Engineer: The target is a DUF4440 domain-containing protein from Cronobacter: MLLERLITLEQSLHGDQRRDRAWLEYLLHPQFCEVTRSGVLVSRDETIDALTQETGTACIVSDSFTLLSVNAGSAILRYRTCTPEGQRPAWRASHWVRVDETRWQLIFHQGTPAV

The starting design is a 64-residue minibinder: SFREIFARHGRREGREITRELVRTEAGRRAARRFFEALDVYNYEPAFANEEALVFEIVWLFELI

How does it sit?

Analyst: All structures and binding changes here are computed predictions, unconfirmed by measurement. The binder's fifth helix lies against target loop residues Arg37, Ser38 and Arg88. Its tail, Leu63 and Ile64, reaches the target's helices and strands, while binder loop residues Val40 and Tyr41 rest on target Pro113 and Val115.

Engineer: Does Y41I with W59D impair binding?

Analyst: Yes, predicted binding is greatly impaired. Binder Tyr41 touched target Val115, and Trp59 lay against target Arg37, Arg88, Ala90 and Pro113. The variant has no reliable placement, and neither substitution can be blamed alone.

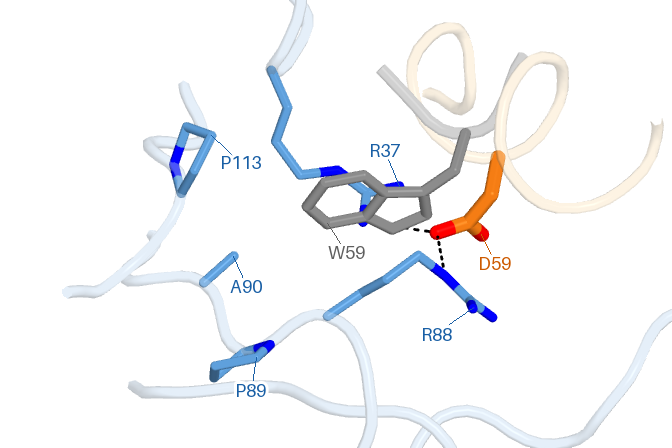
W59D near target Arg37, Arg88 and Pro113, with the old side chain gray, the new one orange and target residues blue. Only one of the repeated predictions is pictured each time, with dashes for its possible hydrogen bonds; the text goes by what most predictions agree on, which may be fewer bonds.

Engineer: Would E62K bind better or worse than the baseline?

Analyst: Far worse, as modelled, with no dependable pose. Binder Glu62, in the tail, hydrogen-bonded to target Arg37 through its backbone. Lysine could do likewise, so that contact doesn't explain the loss.

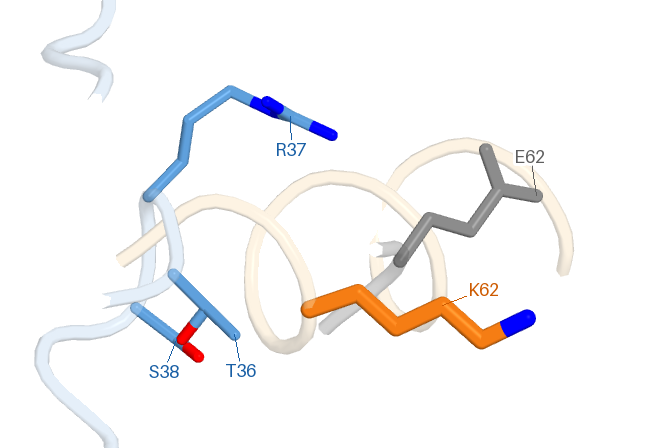
E62K overlaid on the earlier pose, beside target Thr36, Arg37 and Ser38.

Engineer: Would W59Y make a stronger or weaker binder?

Analyst: Much weaker, by prediction, and its position becomes uncertain. Tyrosine is still aromatic, but probably cannot span the target surface around Arg37 and Arg88 as tryptophan's double ring does.

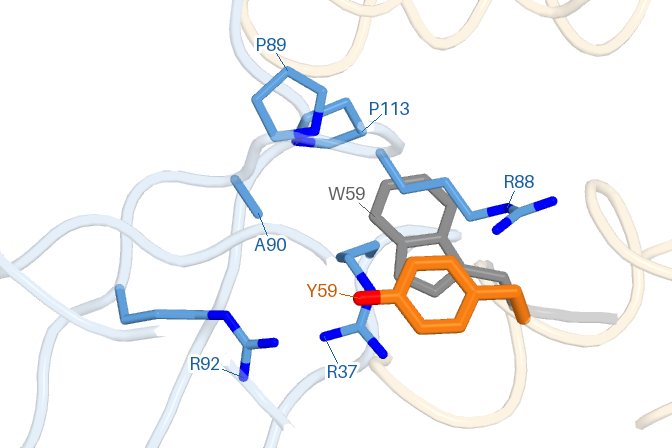
W59Y overlaid on the earlier pose, among target Arg37, Arg88, Ala90 and Pro113.

Engineer: What is your best estimate for L63P?

Analyst: It strengthens binding, by this estimate, and joins the baseline. Proline keeps leucine's backbone hydrogen bond to target Arg18 and contact with Thr47 and Ala50, giving up Glu34 and Val42. Binder Tyr41 gains target Pro89 and binder Leu60 bonds to target Thr36, though binder Ile64 leaves Thr47. Proline's ring may steady the tail.

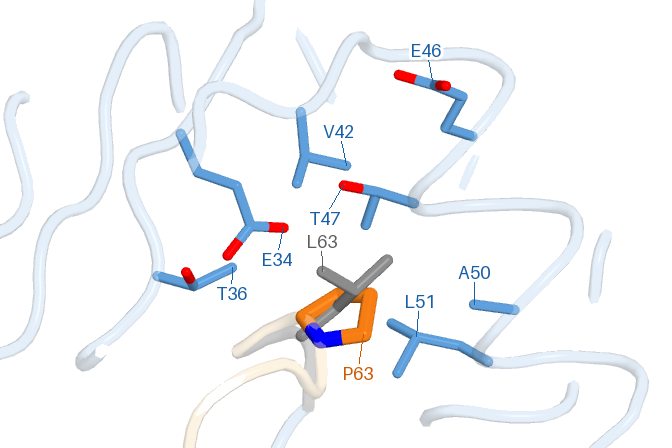
L63P with target Glu34, Val42, Thr47 and Ala50.

Engineer: What is the expected outcome of N42T with P63N?

Analyst: Probably much diminished binding, with no credible pose. Binder loop residue Asn42 only grazed target Gln87, whereas Pro63 sat against target Thr47 and Ala50. Losing proline seems the likelier cause, but the pair leaves that open.

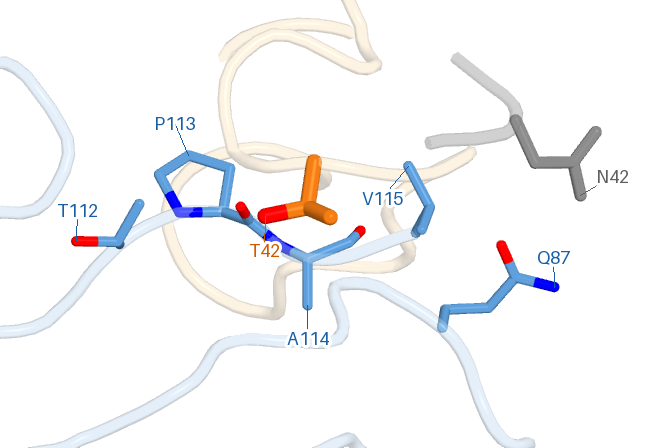
N42T overlaid on the earlier pose, near target Gln87 and Pro113.

Engineer: Does F61Y impair binding?

Analyst: Yes, severely, in the prediction. Phe61, on the binder's fifth helix, rested against target Ser38 and Val40, and the variant cannot be placed reliably. Perhaps there is no room for the added hydroxyl.

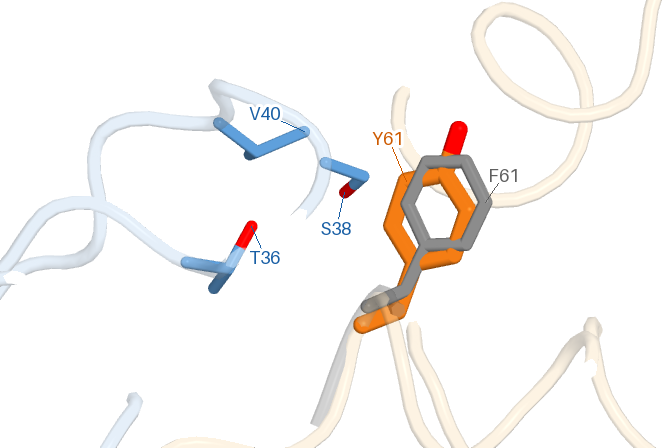
F61Y beside target Thr36, Ser38 and Val40.

Engineer: Would R11L with F61H bind better or worse?

Analyst: Better, as modelled, and both carry forward. Binder His61 gives up target Val40 but stays against Ser38 and adds a hydrogen bond to it, plausibly a good match for a small polar ring. On the second helix, Leu11 only brushes target Ala50, where arginine made fuller contact. Binder Arg3 picks up target Val40, while binder Tyr41 loses target Pro89 and Val115. The credit can't be divided.

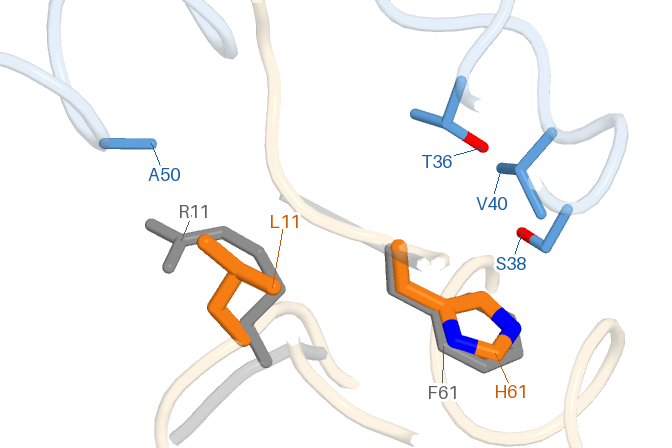
F61H and R11L with target Ser38, Val40 and Ala50.

Engineer: Would you call L38M stronger or weaker?

Analyst: Much weaker, by prediction, with no trustworthy pose. Leu38, on the binder's third helix, has no consistent target contact in this baseline, so the contacts offer no explanation.

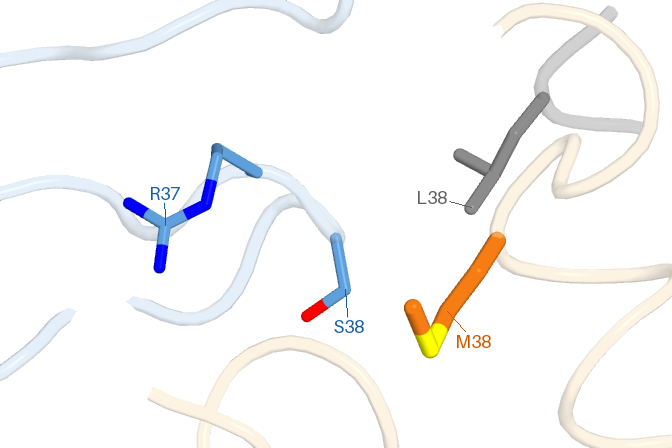
L38M overlaid on the earlier pose, near target Arg37 and Ser38.

Engineer: Does L60N with I64E strengthen, weaken or preserve binding?

Analyst: It weakens it greatly, by this estimate, leaving the placement unresolved. Binder Leu60 lay against target Arg37 and made backbone hydrogen bonds with Arg37 and Ser38. Binder Ile64 nestled against target Leu13 and His109. Polar replacements may spoil the packing at either site.

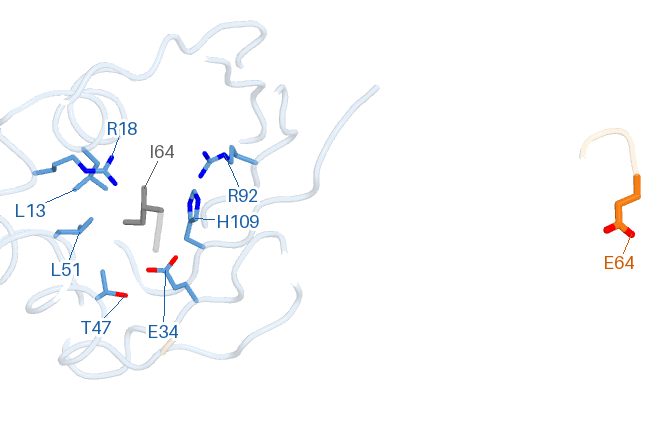
I64E overlaid on the earlier pose, among target Leu13, Glu34, Arg92 and His109.

Engineer: What do you expect from L60Q with E62R?

Analyst: Probably much diminished binding, again without a settled pose. Binder Leu60 held target Arg37 and Ser38, while Glu62 here only skimmed target Thr36 and Arg37. Both variants with a polar residue at 60 fare badly, which suggests leucine matters, though neither isolates it.

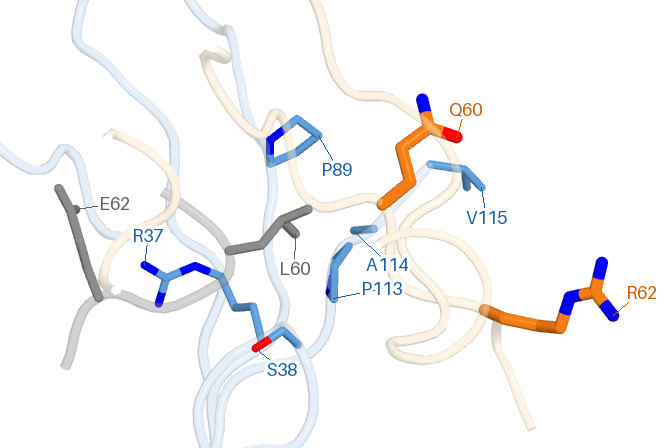
L60Q and E62R overlaid on the earlier pose, near target Arg37 and Ser38.

Engineer: Does F55D impair binding?

Analyst: No, it improves predicted binding and is kept. Both residues at this fifth-helix position scarcely reach target Arg88, and binder Glu62 regains its backbone bond to target Arg37. An acid may suit the arginine's surroundings better than a little-used hydrophobic ring, although Asp55 forms no salt bridge.

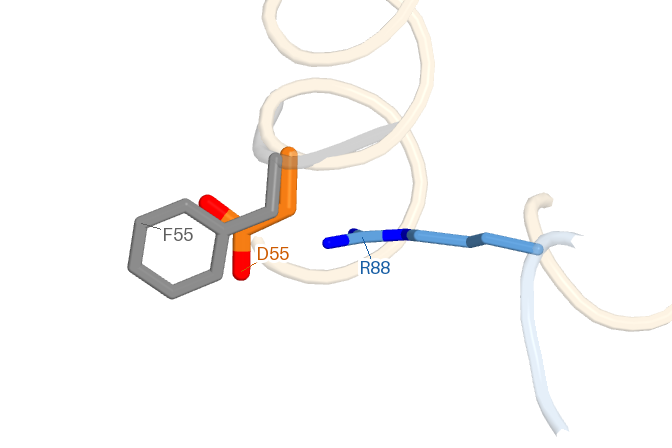
F55D beside target Arg88.

Engineer: Would D39G with Y41P bind better or worse?

Analyst: Better, as computed, and both enter the baseline. In this binder loop, Tyr41 touched only target Val115, whereas Pro41 meets Pro89, Ala114 and Val115. Binder Asp39 had no stable contact, and Gly39 just grazes target Pro113. Glycine's flexibility and proline's compact ring may fit the loop to this nonpolar patch, but their effects aren't separated.

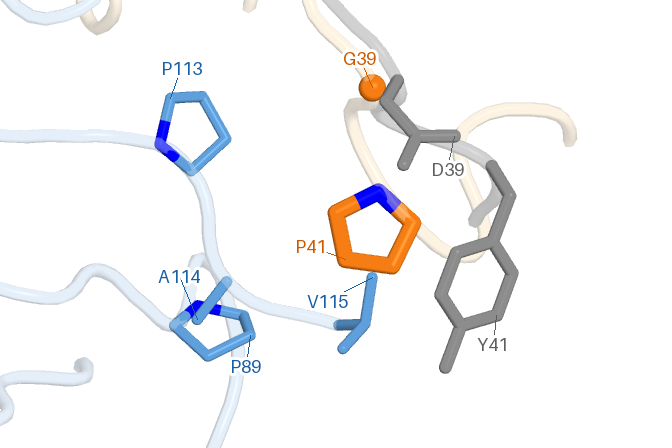
Y41P and D39G near target Pro89, Pro113, Ala114 and Val115, with the old binder overlaid on the new pose.

Engineer: Would I64D give a stronger or weaker binder?

Analyst: Far weaker, by prediction. Aspartate gains a salt bridge to target Arg92 but loses isoleucine's packing against Leu13 and His109. The backbone bond to target Arg18 also passes from binder Pro63 to Asp64. The charge pair apparently cannot replace the hydrophobic contact.

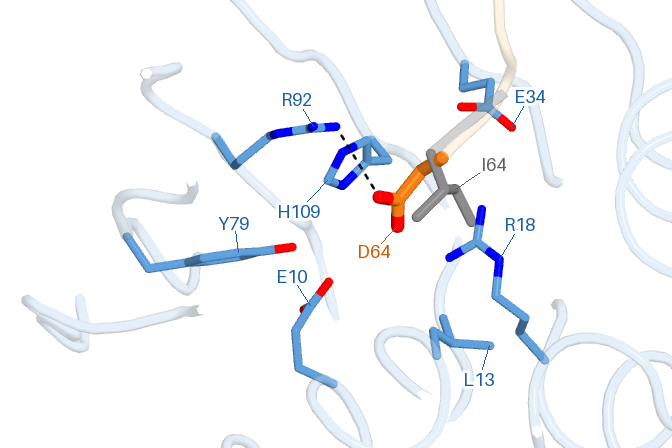
I64D among target Leu13, Arg18, Glu34, Arg92 and His109.

Engineer: What is your estimate for W59D alone?

Analyst: It weakens binding, by this estimate. Aspartate keeps the backbone bond to target Arg37 and forms salt bridges with Arg37 and Arg88, but loses tryptophan's packing against Arg37. Binder Glu56 loses its own bridge to Arg88, and binder Glu62 loses its Arg37 bond and sits near the like-charged target Glu54. These arginines seem better served by a broad ring than by another acid.

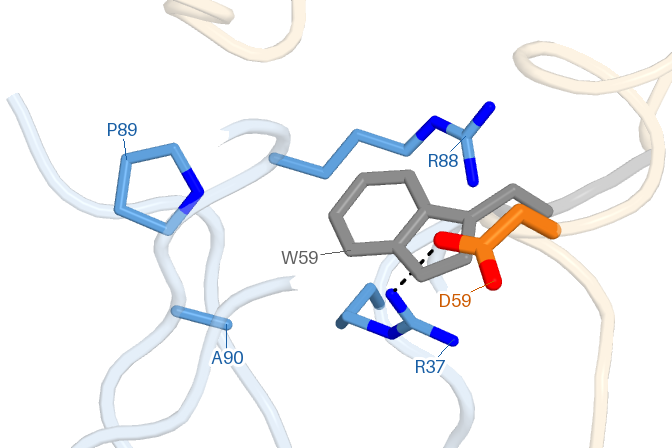
W59D with target Arg37, Arg88, Pro89 and Ala90.

Engineer: What is the expected outcome of A7Q?

Analyst: Probably unchanged binding, so alanine stays. On the binder's first helix, glutamine rests against target Val40, which alanine hardly reached. The extra contact seems to add little.

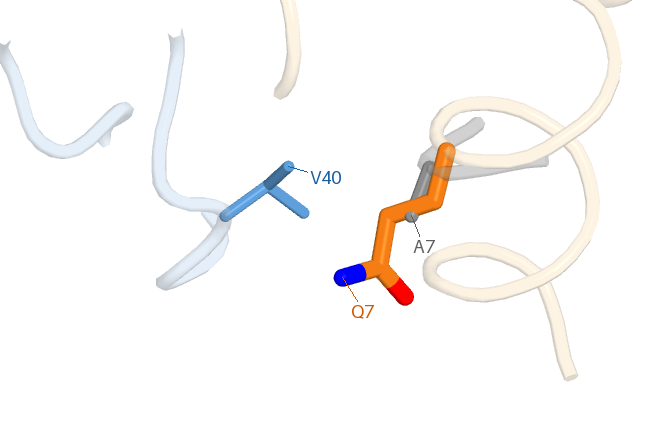
A7Q beside target Val40.

Engineer: Does P41S impair binding?

Analyst: No, predicted binding is left intact, and the baseline keeps proline. Serine retains target Val115 and trades packing against Pro89 and Ala114 for a hydrogen bond to the Ala114 backbone, which may compensate.

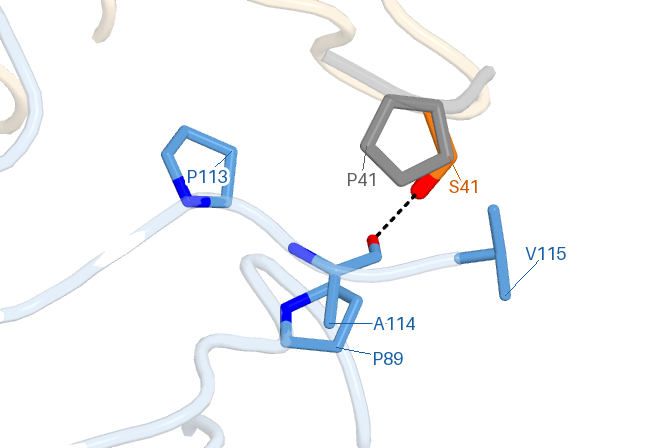
P41S with target Pro89, Ala114 and Val115.

Engineer: Would E62K bind better or worse than the present baseline?

Analyst: Neither; it is modelled as about the same and isn't adopted. Lysine keeps glutamate's backbone bond to target Arg37. The same substitution was very damaging in the starting design, so tolerance appears to depend on the rest of the binder.

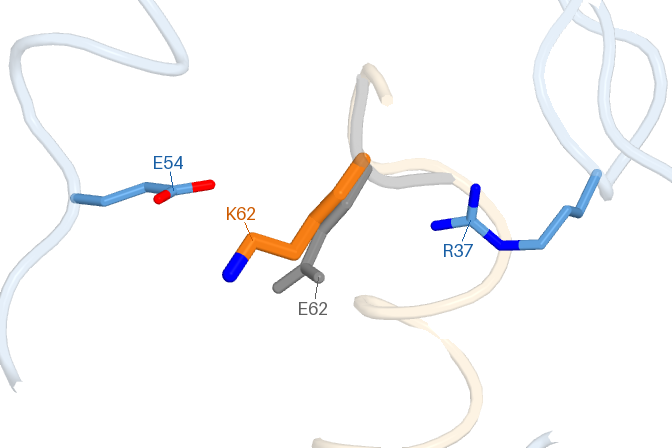
E62K near target Arg37 and Glu54.

Engineer: Would you call R12H stronger or weaker?

Analyst: Neither; predicted binding is comparable, and arginine stays. Neither residue at this second-helix position holds a lasting target contact. Binder Phe34 loses touch with target Ser38 at no evident cost.

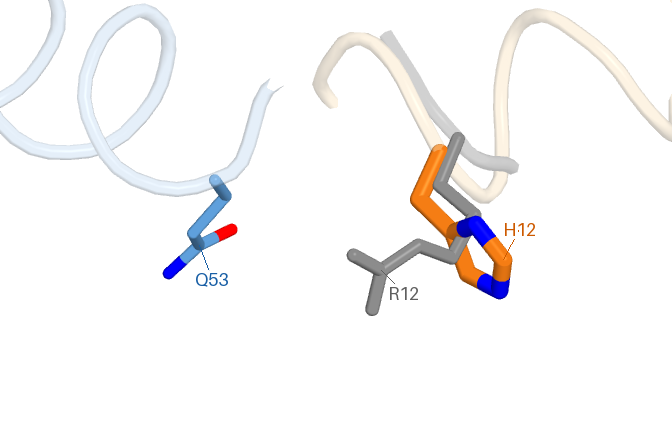
R12H with target Gln53.

Engineer: Which design is best overall?

Analyst: The one carrying R11L, D39G, Y41P, F55D, F61H and L63P, predicted to bind far better than the start, with a confidently modelled interface: SFREIFARHGLREGREITRELVRTEAGRRAARRFFEALGVPNYEPAFANEEALVDEIVWLHEPI

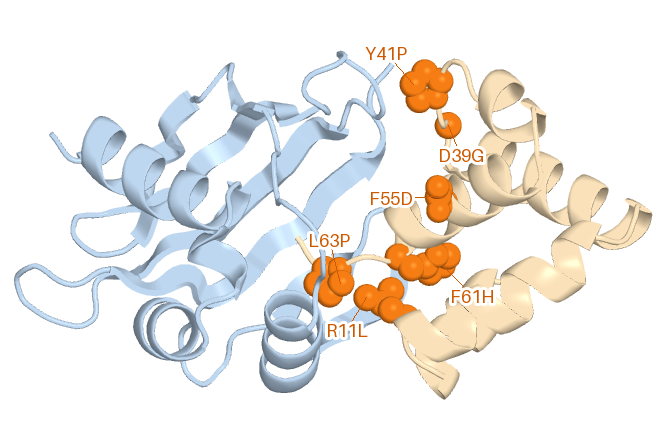
The final complex, with the target pale blue, the binder pale orange and side chains that differ from the start as orange spheres.

Engineer: What does this target want from a binder?

Analyst: The predictions favor a close hold on target Arg37, Ser38 and Arg88. The binder supplies a broad aromatic ring at Trp59, backbone hydrogen bonds from Leu60, a small hydrogen-bonding ring at His61 and a salt bridge from Glu56, with aspartate preferred to phenylalanine at 55. In the tail, they favor proline at 63 against target Thr47 and Ala50, and hydrophobic Ile64 against target Leu13 and His109. At binder position 41, either proline or serine suits target Ala114 and Val115.

They disfavor shrinking binder Trp59, or replacing it or Ile64 with an acid, even when salt bridges result. They also argue against tyrosine at 61, methionine at 38 and, less certainly, polar residues at 60. Lysine at 62 is tolerated only in the improved design.